# Editing a minibinder against a Paenibacillus YD repeat-containing protein

Target sequence (possibly one domain of the protein): MKEINDQDLERYLNAATKQARAKAKAAGTSVVYEENGKMVREFADGRKTQVIYDEHGHRTEVEYAGN

Starting minibinder, 94 residues: LKKQLERKVKILEKMANKEPGQTKLRRFVKTAKLLLPEVDSPKGRSDFKSFLIITALGLAKDIINYNKKYGNPSGVTAKSVAKIIQEMVDILDQ

Predicted starting complex, target first:
């Protein structure tokens, strides 16, 4: 990660992202990430929920269409 | 483990404050703070790790594009942010 150019950095991060997504899908587990300014959970079957924290730090999840 | 991650998130927050126009970095820090308390459980740890890895690509691209357009007066780079992110992933993998 140290002494690399921007192109090599993007290539490294893209590979890490693909590996993390593939690993989760193979294990049947979900991943969390940020999309369109929203925190999203993506399930192995492709279904998505939006993860929402209220003012007290309590977590809820609602259906996320992804538009 | 949680305290180590908190320290790294604070470093990222300081970087975001140096360059407030990098709104994705600020949002990344906000989300990291929301997920951080949950790392005490295996599910929360998995959620934090996937967030760090998957969101890092779009964040890095945004920082690179921002710096191309506006320059880099504060020294905040995609490489420096990615280094901190990788350090957090390494902590989670311990």
């Amino acid at each position: 990660m140290k002494e690399i150019n921007d192109q090599d950095l993007e290539r490294y991060l893209n590979a890490a992202t693909k590996q993390a997504r593939a690993k989760a899908k193979a294990a049947g587990t979900s991943v969390v990430y940020e999309e369109n300014g929203k925190m999203v959970r993506e399930f192995a079957d492709g279904r998505k929920t939006q993860v929402i924290y209220d003012e007290h730090g309590h977590r809820t999840e609602v259906e996320y269409a992804g538009n | 483990l949680k305290k180590q991650l908190e320290r790294k998130v604070k470093i990222l927050e300081k970087m975001a404050n140096k360059e407030p126009g990098q709104t994705k970095l600020r949002r990344f820090v906000k989300t990291a703070k929301l997920l951080l308390p949950e790392v005490d459980s295996p599910k929360g740890r998995s959620d934090f790790k996937s967030f760090l890895i998957i969101t890092a690509l779009g964040l890095a691209k945004d920082i690179i594009n921002y710096n191309k357009k506006y320059g880099n007066p504060s020294g905040v780079t995609a490489k420096s942010v990615a280094k901190i992110i990788q350090e957090m992933v390494d902590i989670l993998d311990q």

The target site has a helical face running from Asp6 to Lys23, an N-terminal loop, and strands carrying Val31 to Glu34, Met39, Arg41, Tyr53 and Arg59. Binder helix 2 lies against the strands, helix 3 spans strands and helical face, and helix 4 sits near the N-terminus.

All structures and binding outcomes here are computed, not measured. Each mutant is built on and compared with the parent sequence, meaning the best design so far.

## p.Gln86Phe

Binder Gln86, in helix 4, touches target Met1 and hydrogen-bonds to Tyr12. With phenylalanine, predicted binding is unchanged. The ring rests on target Tyr12, Leu13 and Ala16, perhaps just offsetting the contacts it replaces.

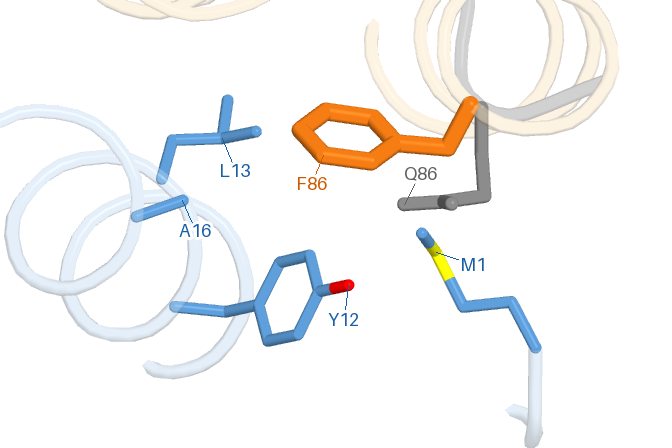
p.Gln86Phe near target Met1, Tyr12, Leu13 and Ala16, with the old side chain gray, the new one orange and target residues blue. The close-ups each come from a single predicted structure, whose polar contacts are dashed; the description keeps to bonds found in a majority of the models.

## p.Ala78Ile

Binder Ala78, in helix 4, only grazes target Leu9. This edit is expected to reduce affinity. Isoleucine sits against Leu9, but binder Ile53 loses target Ala20 and binder Lys61 loses target Glu10, suggesting that the bulk shifts helix 3.

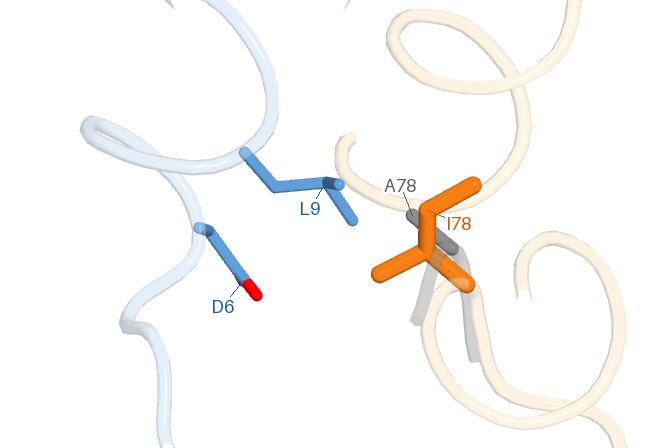
p.Ala78Ile beside target Asp6 and Leu9.

## p.Ser50Thr/p.Leu57Pro/p.Ala60Val

In binder helix 3, Ser50 touches target Val31 and hydrogen-bonds to the Val32 backbone, Leu57 covers target Leu13 and Asn14, and Ala60 brushes Leu13. Predicted binding is unchanged. Thr50 and Pro57 keep the old contacts, and Val60 meets target Leu9 and Leu13. Proline usually strains a helix, so gains and costs may cancel.

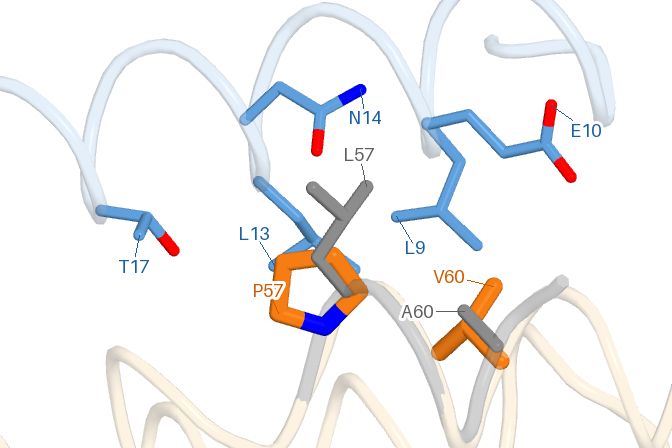
p.Leu57Pro and p.Ala60Val with target Leu9, Glu10, Leu13 and Asn14.

## p.Ala82Val

Binder Ala82, in helix 4, rests on target Leu9. Valine makes no clear difference to predicted binding. It also reaches target Leu13, so there seems to be room here but little to gain.

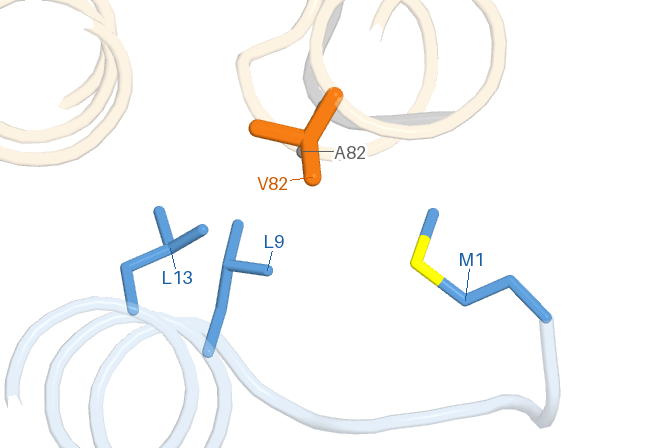
p.Ala82Val near target Met1, Leu9 and Leu13.

## p.Thr31Val/p.Lys43Glu/p.Lys79Met

Binder Thr31 (helix 2) touches target Met39, and binder Lys43 (helix 3) lies near the like-charged target Arg41. Binder Lys79 (helix 4) contacts target Ile4 and Asn5, hydrogen-bonding to the Ile4 backbone. Predicted binding is improved, and this mutant becomes the parent sequence.

Binder Val31 adds contact with target Glu34. Glu43 has no steady partner but removes a likely repulsion. Met79 spreads over target Met1, Glu3, Ile4 and Leu9, and nearby binder Lys83 gains Met1 and Glu3. A flexible, uncharged chain plausibly suits this partly hydrophobic patch, though this mutant alone cannot apportion the credit.

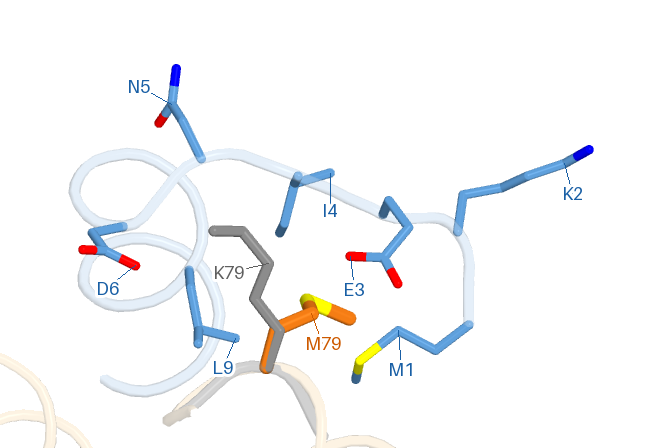
p.Lys79Met among target residues Met1 to Asp6 and Leu9.

## p.Met79Ala

Binder Met79 covers target Met1, Glu3, Ile4 and Leu9. Trimming it is predicted to destabilize the complex. Alanine hardly reaches Ile4 and Leu9, binder Lys83 loses its salt bridge to target Glu3, and binder Gln86 leaves target Met1. The longer chain probably holds the loop in place for its neighbors.

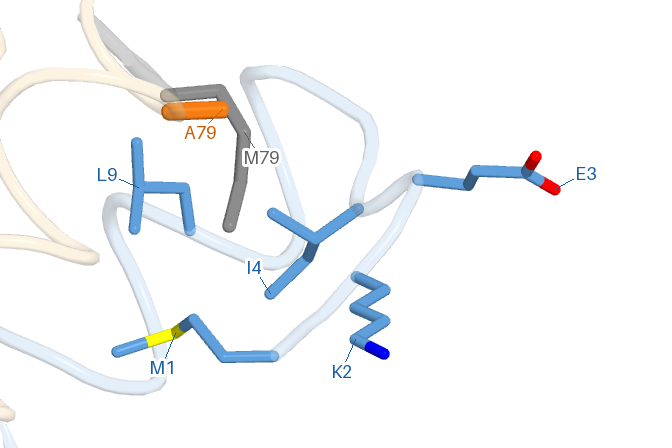
p.Met79Ala with target Met1, Glu3, Ile4 and Leu9.

## p.Arg27Gln/p.Asp47Ile/p.Ile54Ser

Binder Arg27 (helix 2) pairs with target Glu34. In helix 3, Asp47 touches target Val32 and pairs with Arg41 and Arg59, while Ile54 nestles among target Thr17, Arg21, Val31 and Tyr33. Predicted binding is sharply reduced.

All these salt bridges disappear, as does the backbone hydrogen bond between binder Phe51 and target Val32. Ser54 bonds to the Val32 backbone but retains only Tyr33 from the old pocket. Lost charge pairing and lost packing could both contribute.

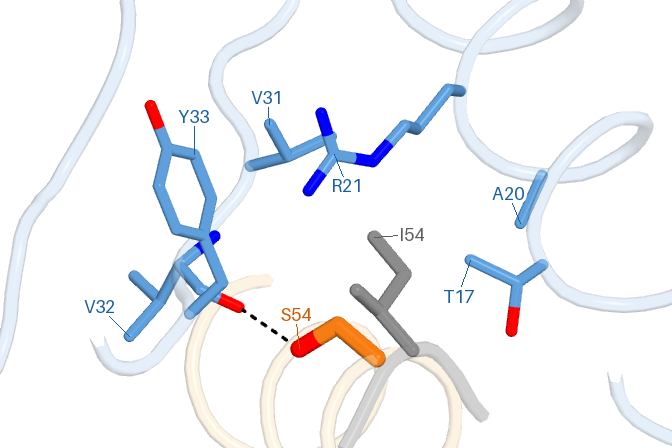
p.Ile54Ser with target Thr17, Arg21, Val31, Val32 and Tyr33.

## p.Met79Lys

This edit returns binder Met79, which spans the target's N-terminal loop and Leu9, to lysine. It is expected to reduce affinity. Lysine holds only target Ile4, and binder Lys83 loses Met1 and Glu3. Since lysine is also long, methionine's hydrophobicity appears to matter, and it likely contributed to the earlier gain.

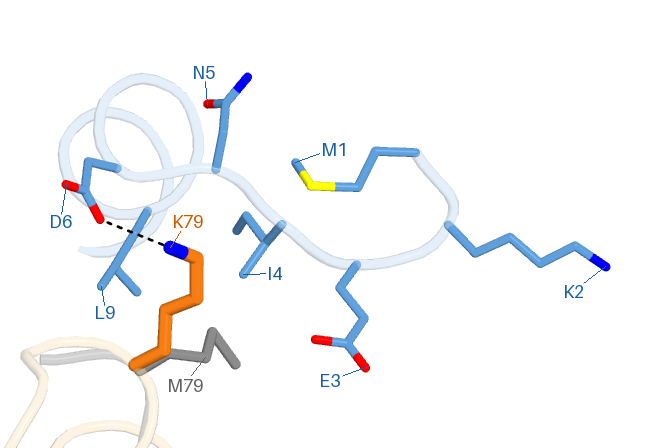
p.Met79Lys against target Met1 to Asp6 and Leu9.

## p.Lys24Ser/p.Phe51Lys/p.Ala78Asp

In the parent sequence, binder Lys24 (helix 2) pairs with target Glu34. Binder Phe51 (helix 3) lies on target Val32 and Tyr33, bonding backbone to backbone with Val32, and binder Ala78 skims target Leu9. The combination is predicted to destabilize the complex severely. No reliable binding arrangement emerges, so there are no contacts to explain the loss or single out an edit.

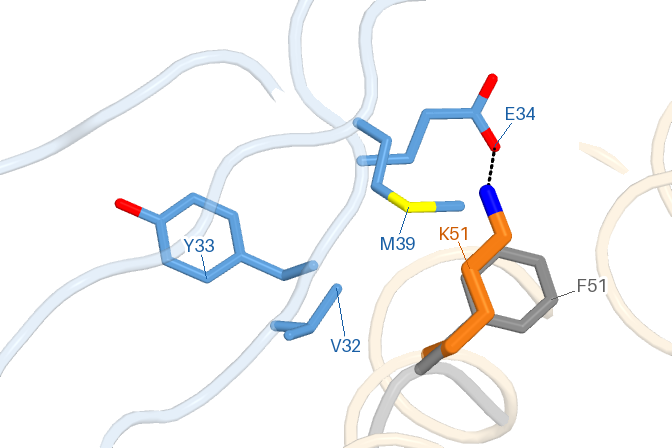
p.Phe51Lys with target Val32, Tyr33, Glu34 and Met39.

## p.Ile54Tyr

Binder Ile54 sits between the target's helix (Thr17, Arg21) and strand (Val31, Tyr33). Tyrosine is expected to reduce affinity greatly. It touches target Ala20, Arg21, Val31 and Tyr33 and bonds to the Arg21 backbone. However, binder Ile53 leaves target Ala16, and binder Thr55 loses its hydrogen bond to the target Glu34 backbone. The ring probably overfills the pocket and displaces helix 3.

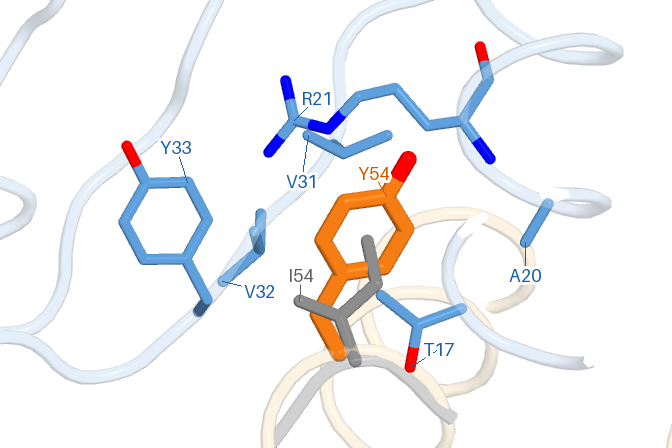
p.Ile54Tyr among target Thr17, Ala20, Arg21, Val31 and Tyr33.

## p.Val31Asn

Binder Val31 touches target Glu34 and Met39. Asparagine is expected to enhance affinity, and this mutant becomes the parent sequence. Asn31 itself touches only Met39. Around it, binder Arg27 regains packing on target Glu34 and Gly37, binder Leu35 reaches target Val32, and binder Lys24 loses its salt bridge. Helix 2 may settle better, but the starting threonine allowed the same Arg27 contacts, so the explanation is incomplete.

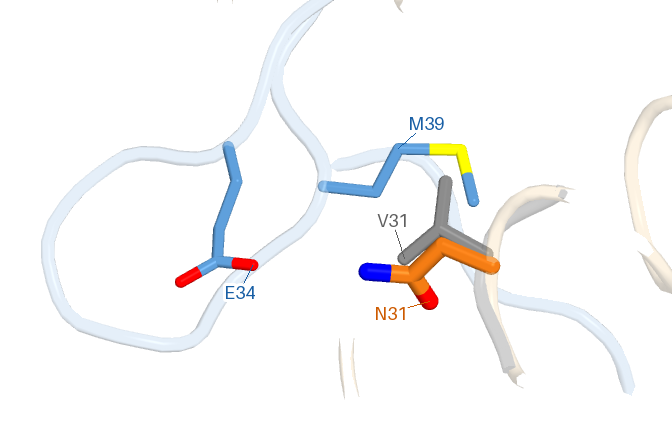
p.Val31Asn beside target Glu34 and Met39.

## p.Ile64Arg

Binder Ile64, in helix 3, lies against target Asp6 and Glu10. With arginine, predicted binding is reduced. A salt bridge to Glu10 forms, but binder Met79 loses target Met1 and Glu3, and binder Lys83 loses its pairing with Glu3. An exposed salt bridge may be poor compensation for loosening the loop.

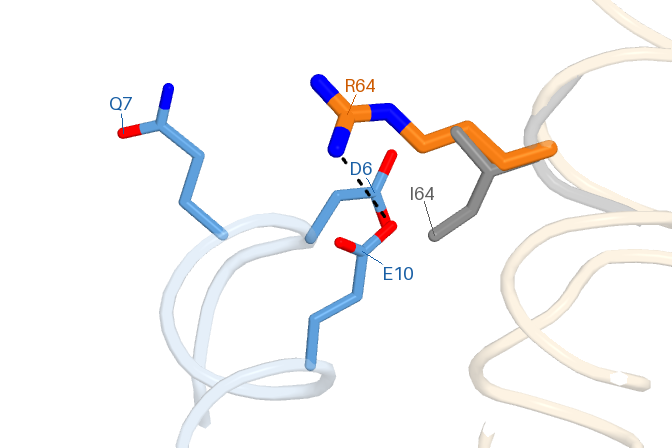
p.Ile64Arg near target Asp6, Gln7 and Glu10.

## p.Leu34Lys/p.Ser50Thr/p.Ile53Thr

Binder Leu34 (helix 2) covers target Met39 and Tyr53, and binder Ser50 meets target Val31 and Val32. Binder Ile53 (helix 3) touches target Ala16 and Ala20, with a backbone hydrogen bond to Thr17. Predicted binding is unchanged. Lys34 and Thr50 preserve their contacts, while Thr53 keeps only Ala16. Threonine at 50 probably works like serine because it retains the hydroxyl.

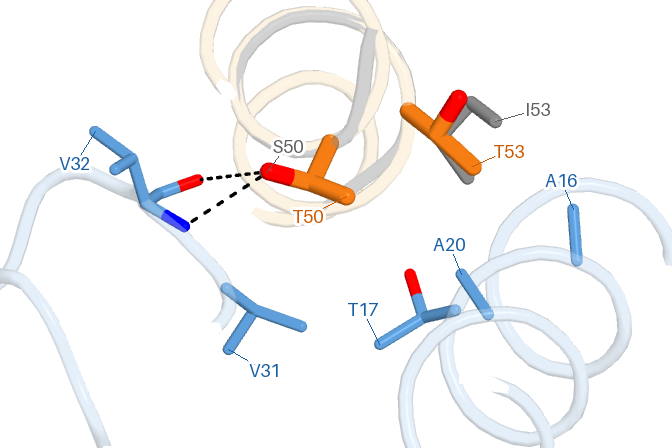
p.Ile53Thr and p.Ser50Thr with target Ala16, Thr17, Ala20, Val31 and Val32.

## p.Leu34Lys/p.Ile64Arg/p.Met79Lys

Binder Leu34 contacts target Met39 and Tyr53, Ile64 the target's Asp6 and Glu10, and Met79 its N-terminal patch. Predicted binding is greatly reduced. Lys34 keeps its contacts and Arg64 pairs with both acids, but Lys79 holds only target Ile4, and binder Lys83 loses Met1 and the Glu3 salt bridge. The edits at 64 and 79 were each unfavorable alone, so their costs plausibly add.

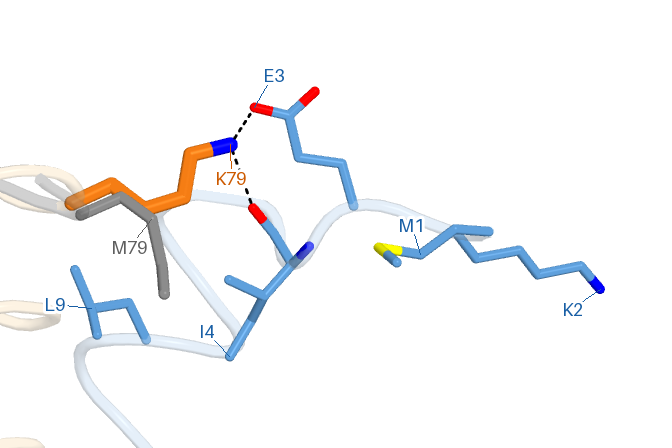
p.Met79Lys with target Met1, Lys2, Glu3, Ile4 and Leu9.

## p.Leu34Lys

Here binder Leu34, on target Met39 and Tyr53, changes alone. Predicted binding stays level. Lysine keeps both contacts, presumably through the hydrocarbon part of its chain, which makes it an unlikely cause of the preceding loss.

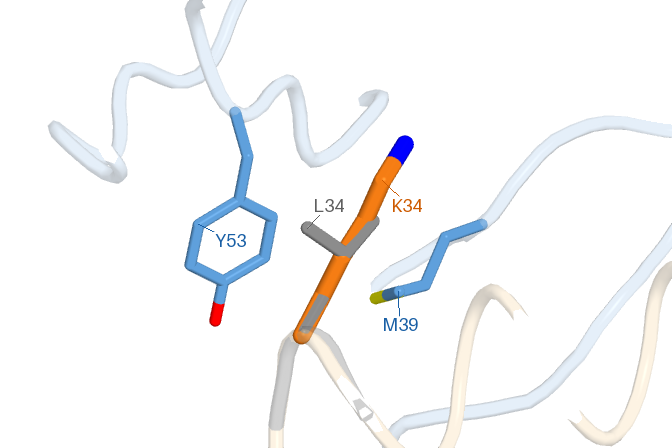
p.Leu34Lys against target Met39 and Tyr53.

## p.Phe51Asp

Binder Phe51 lies along target Val32 and Tyr33, with a backbone hydrogen bond to Val32. Aspartate leaves predicted binding unchanged. Both contacts and the bond survive, suggesting that backbone placement matters more than the ring. Losing the aromatic group is therefore unlikely to explain by itself the result for the mutant containing p.Phe51Lys.

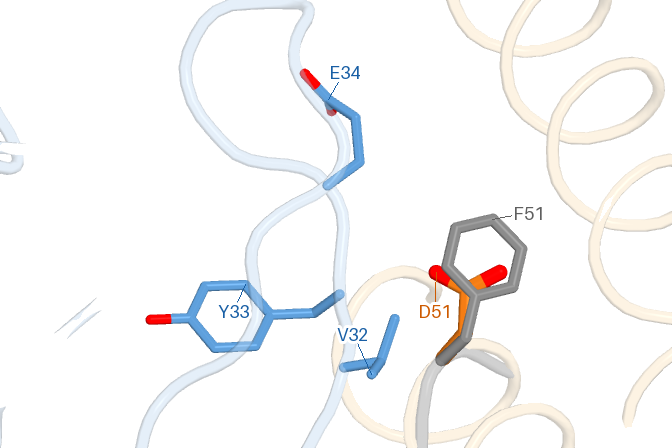
p.Phe51Asp alongside target Val32, Tyr33 and Glu34.

## p.Lys61Arg/p.Ile64Arg/p.Lys83Phe

Binder Lys61 (helix 3) touches target Glu10, and Ile64 touches the target's Asp6 and Glu10. Binder Lys83 (helix 4) contacts target Met1 and pairs with Glu3. This set is predicted to destabilize the complex. Arg61 forms a salt bridge with Glu10, Arg64 keeps only Asp6, and Phe83 finds no lasting partner. Binder Met79 and Gln86 also lose target Met1. A looser loop may again be responsible, though p.Ile64Arg alone could account for the drop.

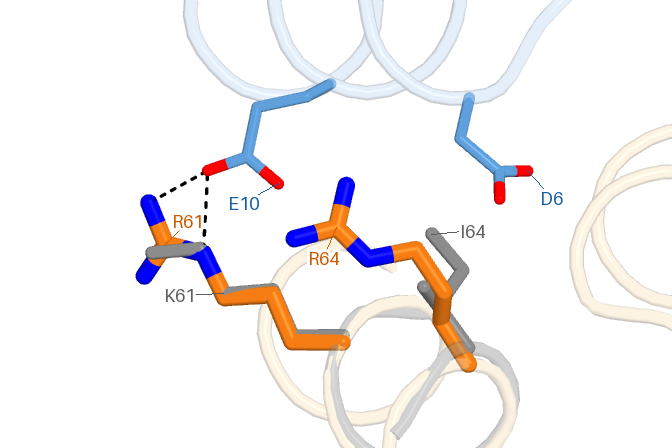
p.Ile64Arg and p.Lys61Arg near target Asp6 and Glu10.

## p.Met79Lys with Asn31 present

Binder Met79 still covers target Met1, Glu3, Ile4 and Leu9. On this parent sequence, lysine is expected to reduce affinity. It makes only glancing contacts, binder Lys83 and Gln86 lose target Met1, and the Glu3 salt bridge goes. This supports the inference that the patch prefers a nonpolar partner.

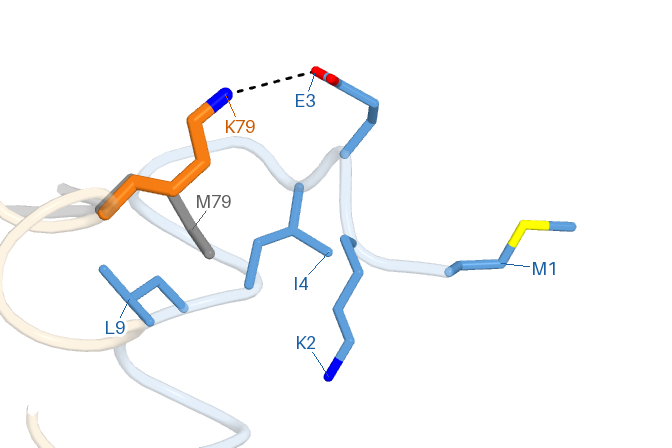
p.Met79Lys near target Met1, Glu3, Ile4 and Leu9.

## The final design

The best design carries p.Thr31Asn/p.Lys43Glu/p.Lys79Met: LKKQLERKVKILEKMANKEPGQTKLRRFVKNAKLLLPEVDSPEGRSDFKSFLIITALGLAKDIINYNKKYGNPSGVTAMSVAKIIQEMVDILDQ

Its predicted binding is greatly improved over the start, and its interface is modelled with confidence. In this model, binder Glu43 forms a salt bridge with target Arg41.

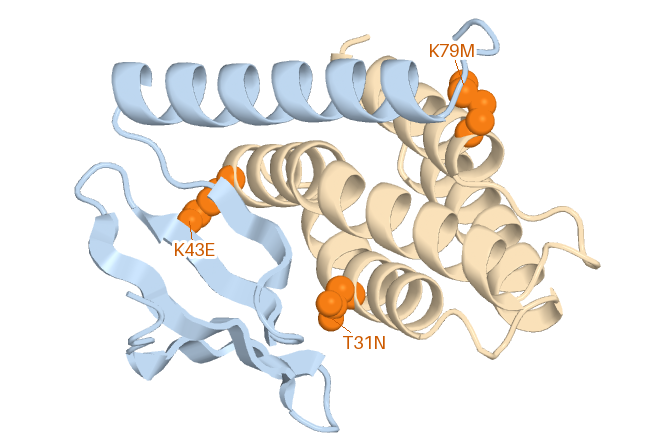
The final complex, with the target pale blue, the binder pale orange and side chains that differ from the start as orange spheres.

## What this target wants

The predictions favor a long, nonpolar side chain at binder position 79, covering target Met1, Glu3, Ile4 and Leu9, with binder Lys83 alongside to pair with Glu3. They favor isoleucine at binder 54, between the target's helix and strand, flanked by hydrogen bonds from binder 50, 51 and 55 to the strand backbone. Asparagine is preferred over valine at binder 31.

The best model also sets binder Glu38, Glu43 and Asp47 against target Arg41 and Arg59, and binder Arg27 against target Glu34, although none of these was tested alone. Binder positions 34, 51, 82 and 86 each accept a substitution without predicted gain.

The predictions argue against alanine or lysine at binder 79, tyrosine at 54, isoleucine at 78 and arginine at 64. A new local contact is a poor trade when neighboring residues lose their hold on the target.